The target was a PH domain-containing protein from Microbacteriaceae, represented here by a sequence that may be a single domain of it. The site was a largely helical surface, with a short loop, where charged side chains lay among small and nonpolar ones. The binder was a 120-residue nanobody (VHH), numbered sequentially along its chain rather than by an antibody scheme. All structures were computer models, and every effect on binding was predicted from those models rather than measured.

Target sequence: MKNTDEINEWLSELKSERKSLVTKQMVLGNTGAMGALTWVLDTKADDEAVRLKINELEVKRNESMADEMAGVGYGAMIEALKWVLRPQ

Starting nanobody sequence: QVQLQESGGGLVQAGGSLRLSCAASGSIFSIWNAGWYRQAPGKQRELVAAITDTGVTKYANSVKGRFTISRDNAANTVYLQMNSLKPEDTAVYYCNVIVVLRGGLFASYWGQGTQVTVSS

In the starting model, the nanobody's CDR1 and CDR2 gathered around target Arg61 and Met65. Its CDR3 lay along the target stretch from Glu68 to Glu79, while framework residues Leu47 and Trp110 met target Ala66 and Glu68, respectively. Each step introduced mutations into the working design, meaning the best nanobody so far, and was judged against it.

The first step, I51N+I98L+F106Y, gave lower predicted affinity. In CDR3, Ile98 had packed against target Glu68, Gly71 and Val72, and Phe106 against Gly75, Ala76 and Glu79, whereas Ile51 in CDR2 only grazed target Met65. The variant could not be placed on the target with confidence, so its new contacts were unknown. Altered CDR3 packing or the loss of a nonpolar residue in CDR2 might have been responsible, but no single mutation could be blamed.

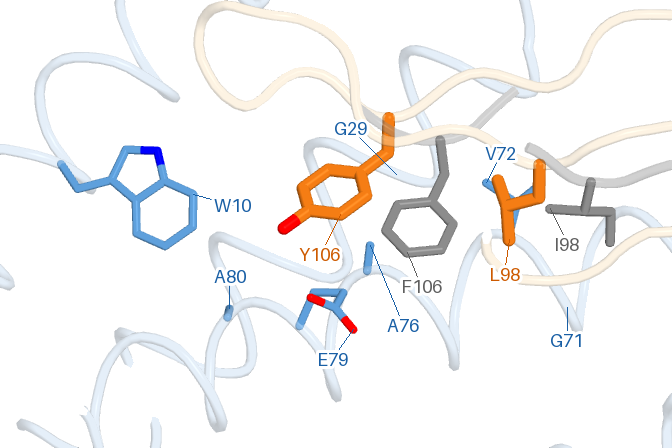
F106Y and I98L are shown near target Gly71, Val72, Ala76 and Glu79, with old side chains in gray, new ones in orange and target residues in blue. Here and below, any dashes link polar atoms that lie close in one sampled model; some don't hold up in repeat predictions, and the text doesn't count them.

N96T, at the base of CDR3, had a negative predicted effect. Asn96 had made only marginal contact with target Glu68, and the threonine variant had no reliable docked model. So little contact did not explain the loss, although the asparagine may have helped to shape the loop.

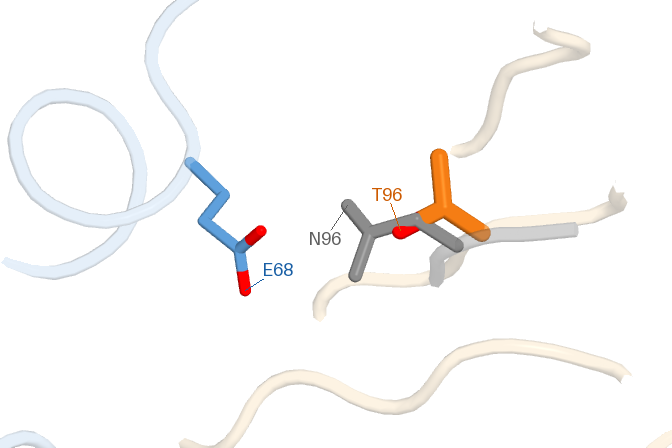
N96T is shown beside target Glu68.

T52V in CDR2 was predicted to be tolerated. Valine is close to threonine in size and shape, and it packed against the same target residues, Arg61 and Met65, suggesting that the hydroxyl was dispensable. Nearby, binder Trp32 lost its backbone hydrogen bond to target Arg61. With no net advantage, the mutation was not kept.

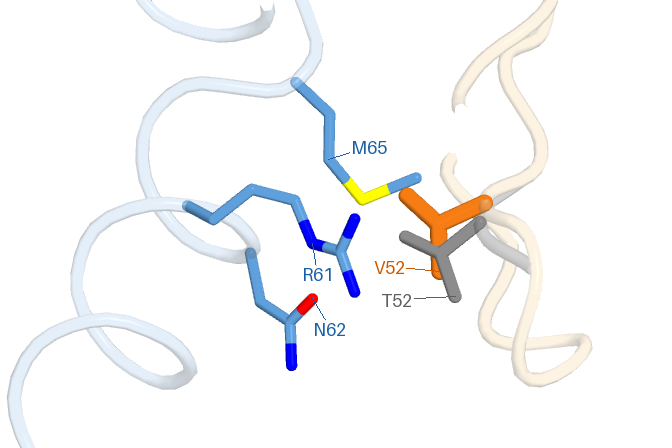
T52V is shown with target Arg61, Asn62 and Met65.

S108N in CDR3 brought a predicted loss. Ser108 had both packed against target Glu68 and hydrogen-bonded to it. Asparagine can also donate a hydrogen bond, but its longer side chain may not have fitted the same geometry. The variant's placement was too uncertain to check this.

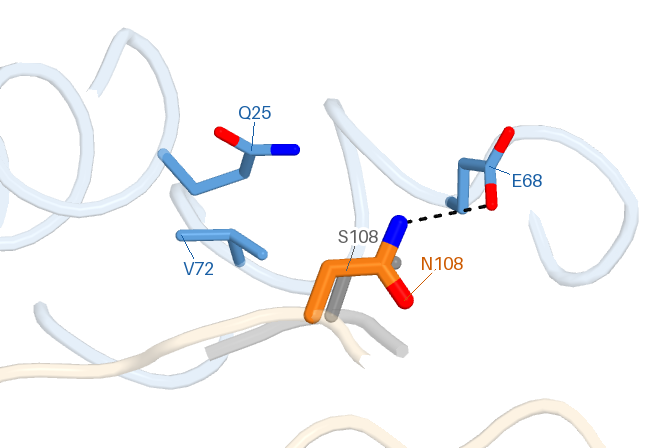
S108N is shown among target Gln25, Glu68 and Val72.

N33W in CDR1 was predicted to be damaging. It replaced a small amide, hydrogen-bonded to target Arg61, with a bulky indole, and no dependable binding arrangement emerged. The ring plausibly crowded a position better suited to a slimmer polar side chain.

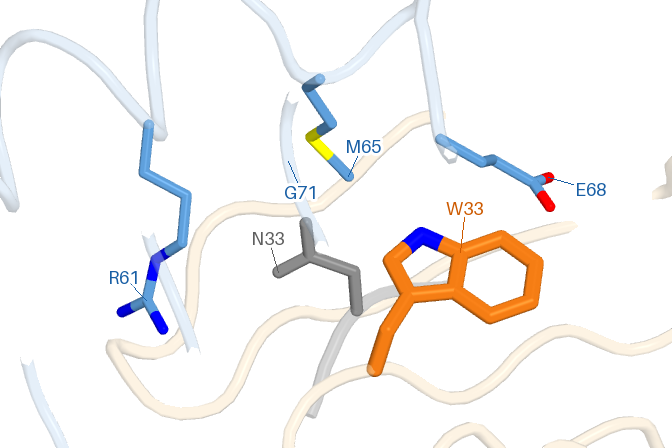
N33W is shown with target Arg61, Met65, Glu68 and Gly71.

With T52I+N96D+I98S, predicted affinity was lower. The variant, which had no well-defined position on the target, enlarged the binder side chain facing target Arg61 and Met65, put a negative charge near target Glu68, and shortened the side chain that had covered target Gly71 and Val72. Charge repulsion and lost packing were both reasonable suspects, but their effects could not be separated. The starting sequence remained the working design.

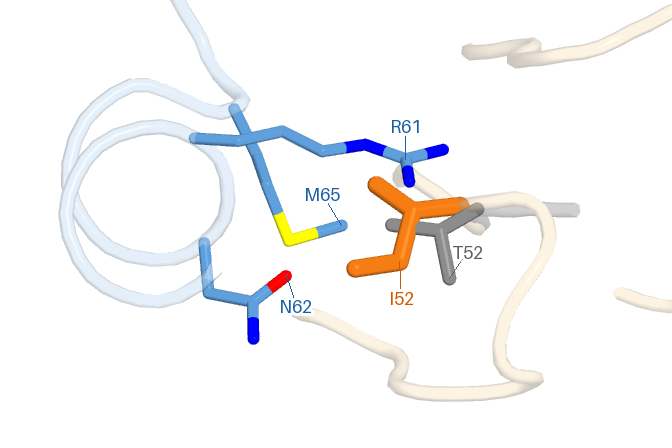
T52I is shown near target Arg61, Asn62 and Met65, with the variant superimposed on the earlier design's pose.

S30R in CDR1 produced a predicted gain. Ser30 had no consistent contact with the target, whereas the long, positively charged arginine reached target Glu79 and formed a salt bridge. The benefit probably came from engaging this acid without giving up an existing contact. The mutation entered the working design.

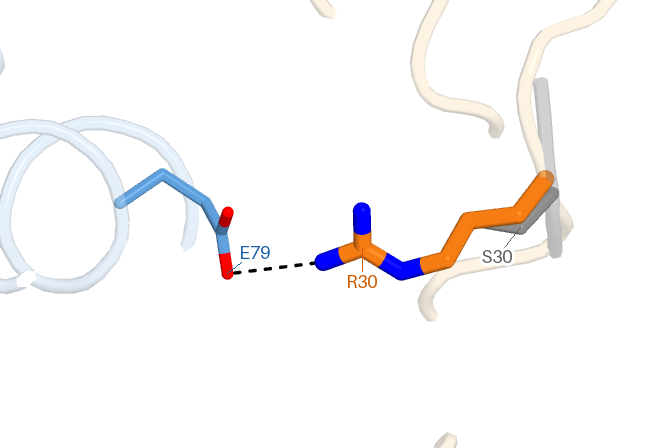
S30R is shown with target Glu79.

The predicted effect of W32N, also in CDR1, was strongly negative. Trp32 had packed against target Arg61, Gly75, Ile78 and Glu79, with a hydrogen bond from its backbone to Arg61 and another to the backbone of target Gly71. Asparagine could hardly cover the same surface, and the variant did not dock convincingly. In this background, the interface appeared to rely heavily on the indole, and the tryptophan stayed.

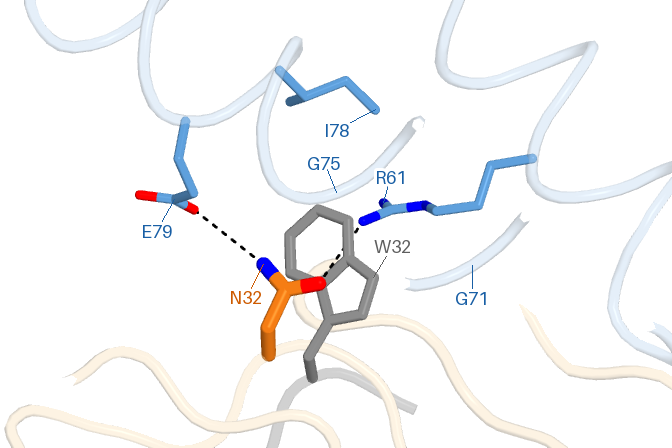
W32N is shown with target Arg61, Gly71, Gly75, Ile78 and Glu79.

A50L in CDR2 lowered the predicted affinity. Ala50 had rested against target Met65, a nonpolar partner that might seem to suit leucine. However, binder residues Thr52 and Lys58 already packed on the same methionine, and there may have been no room for a larger side chain. No trustworthy model of the complex was available to confirm a clash.

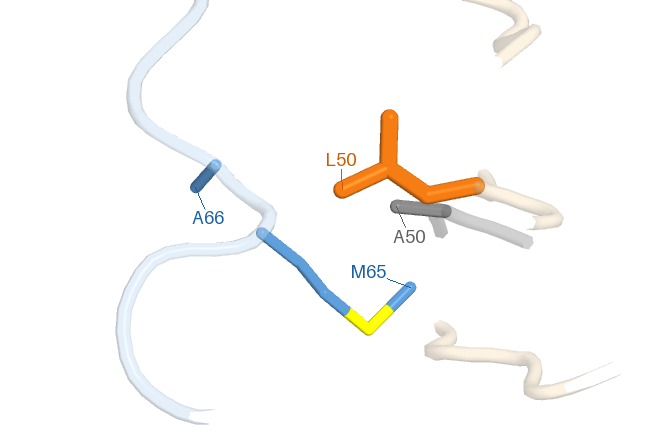
A50L is shown next to target Met65 and Ala66.

T57R in CDR2 left predicted affinity essentially unchanged. Thr57 had just brushed target Met65, and the arginine found no lasting partner. An added positive charge seemed to offer little unless it could reach an acid, and the mutation was set aside.

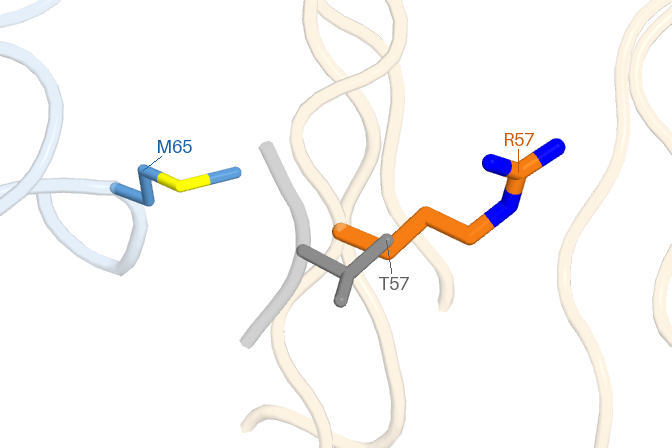
T57R is shown near target Met65.

G103R in CDR3 gave a large predicted gain. The glycine had made no regular contact, but the arginine packed against target Trp10 and formed a salt bridge with target Glu13. Its neighbor, binder Arg102, also gained a salt bridge, to target Glu17. Arginine suits such a patch because it can lie against an aromatic ring while its charged end pairs with a carboxylate. The gain probably reflected this extension of the interface onto the target's N-terminal helix, and G103R joined S30R in the working design.

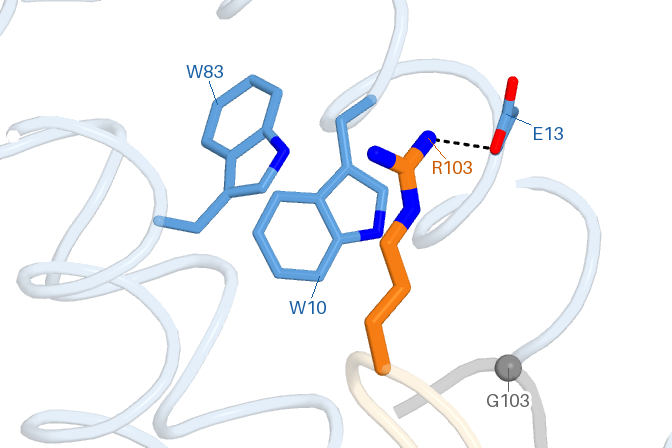
G103R is shown with target Trp10, Glu13 and Trp83, with the old binder superimposed on the new pose.

For F106L in CDR3, the predicted effect was negative. Leucine kept the packing on target Gly75 and Ala76 and added Val72, but it no longer reached target Glu79. A new backbone hydrogen bond from binder Ser108 to target Gln25 did not make up the difference. Glycine and alanine leave a shallow surface on a helix, which a flat ring probably covered better than a branched aliphatic side chain.

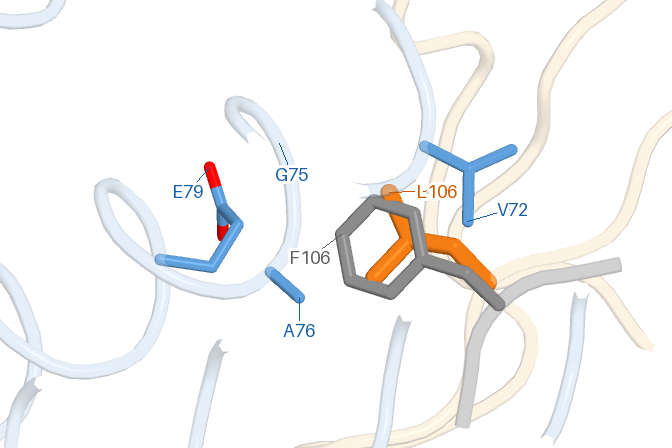
F106L is shown against target Val72, Gly75, Ala76 and Glu79.

F106W was predicted to be advantageous. Tryptophan preserved the phenylalanine's contacts with target Gly75, Ala76 and Glu79 and extended them to Gly29 and Val72. Together with the leucine result, this suggested that the site rewarded a broad aromatic face able to span neighboring helices. The mutation was carried forward.

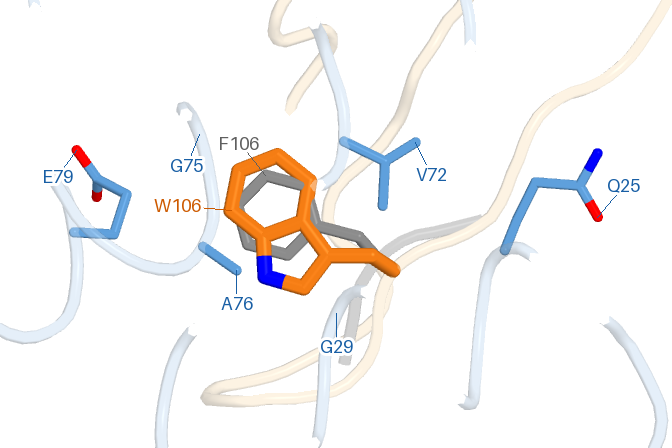
F106W is shown with target Gln25, Gly29, Val72, Gly75, Ala76 and Glu79.

G104D in CDR3 caused a large predicted loss. Gly104 had lain lightly against target Trp10, Leu14, Gly29 and Asn30, and the aspartate packed directly on Trp10 and Leu14. Closer contact was no benefit here, probably because it pressed a charged group into nonpolar surroundings. The loop may also have needed the backbone freedom of glycine, which was retained.

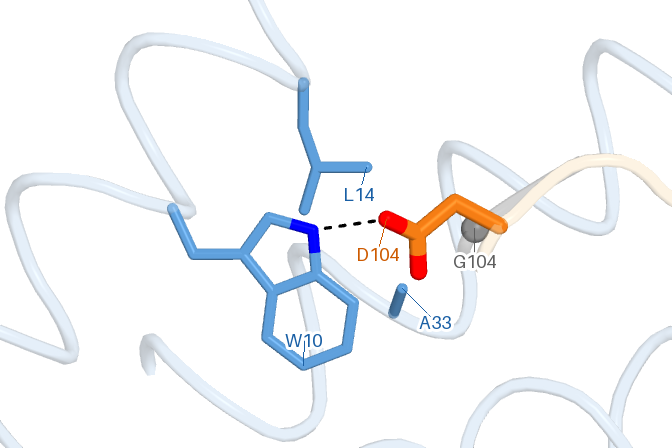
G104D is shown with target Trp10, Leu14 and Ala33.

With W32N+N33Q+T52V, spanning CDR1 and CDR2, predicted affinity was higher. Asn32 kept only faint contact with target Arg61 and Gly75 in place of the tryptophan's extensive interactions. Gln33 hydrogen-bonded to the backbone of target Met65, whereas Asn33 had bonded to Arg61. Val52 still packed on target Arg61 and Met65, and binder Val56 gained contact with target Asn62. All three mutations were adopted.

The result showed how much context mattered, since W32N alone had been predicted to be very damaging and T52V alone neutral. The longer reach of glutamine may have let the loops settle differently, or the CDR3 contacts acquired in the meantime may have made Trp32 less necessary. N33Q was never tested alone, so the gain could be assigned only to the combination.

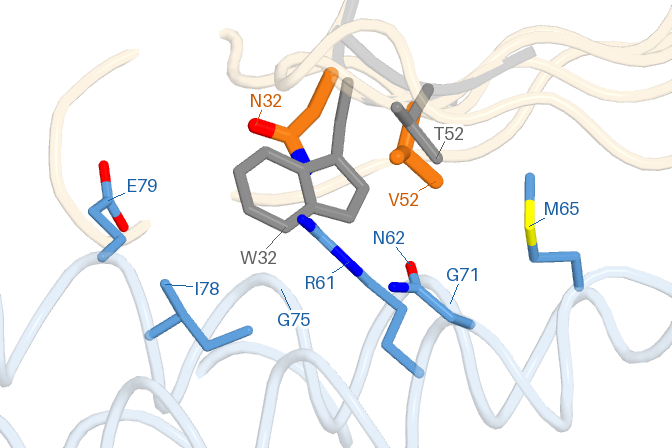
W32N and T52V are shown with target Arg61, Asn62, Met65, Gly71, Gly75, Ile78 and Glu79.

W106R in CDR3 was predicted to be severely damaging. In the working design, Trp106 also hydrogen-bonded to target Glu79. Arginine formed a salt bridge with that acid, bonded to the backbone of target Gly75 and retained much of the packing, but it lost contact with target Gly29. Binder Ile98 also stopped packing on target Glu68. The new polar interactions apparently could not replace a rigid aromatic surface, and the tryptophan was kept.

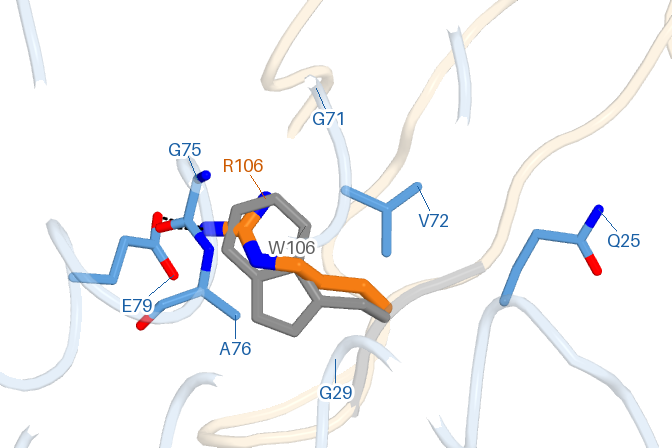
W106R is shown with target Gln25, Gly29, Gly71, Val72, Gly75, Ala76 and Glu79.

The predicted effect of R30K in CDR1 was neutral. By this stage, Arg30 made only slight contact with target Glu79. Lysine restored a salt bridge but brought no clear benefit, suggesting that either basic residue would serve and that this pairing now mattered little. Arg30 remained.

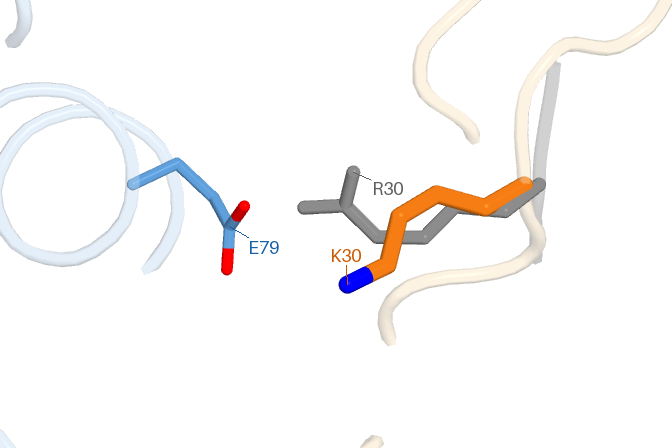
R30K is shown with target Glu79.

R102G in CDR3 was predicted to be tolerated. It removed the salt bridge to target Glu17, and the glycine made no persistent contact. Binder Leu105 also lost its packing on target Met26, as did binder Trp106 on target Val72. The contacts did not explain why these losses cost so little, though exposed salt bridges often contribute weakly. The mutation was not adopted.

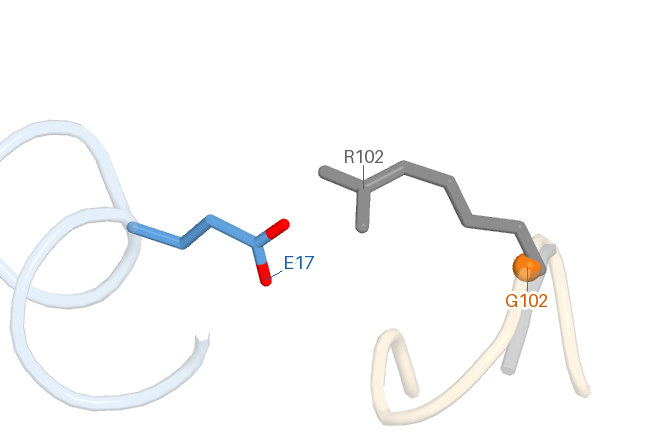
R102G is shown near target Glu17.

The best design overall was therefore S30R+W32N+N33Q+T52V+G103R+F106W. Its predicted affinity was much higher than that of the starting nanobody, and its interface was modeled with confidence.

Final nanobody sequence: QVQLQESGGGLVQAGGSLRLSCAASGSIFRINQAGWYRQAPGKQRELVAAIVDTGVTKYANSVKGRFTISRDNAANTVYLQMNSLKPEDTAVYYCNVIVVLRRGLWASYWGQGTQVTVSS

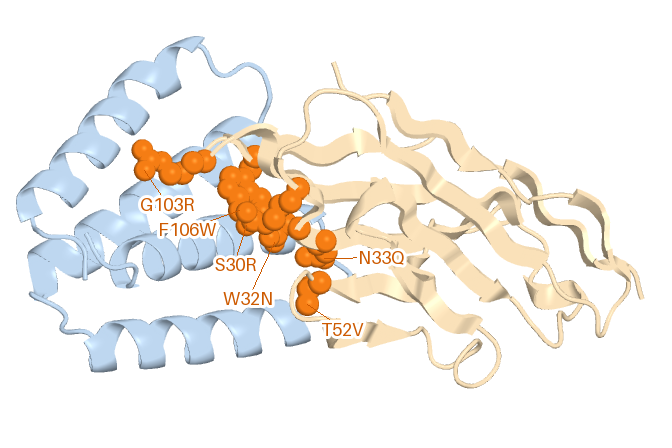
The final complex is shown with the target in pale blue, the binder in pale orange and the side chains that differ from the start as orange spheres.

Against this target, the predictions favored an interface built around CDR3. They called for a broad aromatic side chain at binder position 106, best of all tryptophan, over target Gly29, Val72, Gly75, Ala76 and Glu79, and for arginine at position 103 against target Trp10 and Glu13. Glycine was preferred between them at position 104. Binder Ile98 supplied nonpolar packing on target Gly71 and Val72, while the small Ser108 and framework Trp110 hydrogen-bonded to target Glu68.

Around target Arg61 and Met65, the favored binder had a small Ala50, a compact valine or threonine at position 52, and Asp53 paired with the arginine. Gln33 reached the target backbone as part of the combination with Asn32 and Val52. A basic residue at binder position 30 helped when first introduced, while the charge at position 102 appeared optional.

The predictions argued against aspartate at binder position 104, leucine or arginine at 106, threonine at 96, tryptophan at 33, leucine at 50 and asparagine at 108, and against removing Trp32 without supporting changes elsewhere. Above all, they favored side chains that matched the shape of the target surface, with added charge helping only where it met a partner and preserved the packing.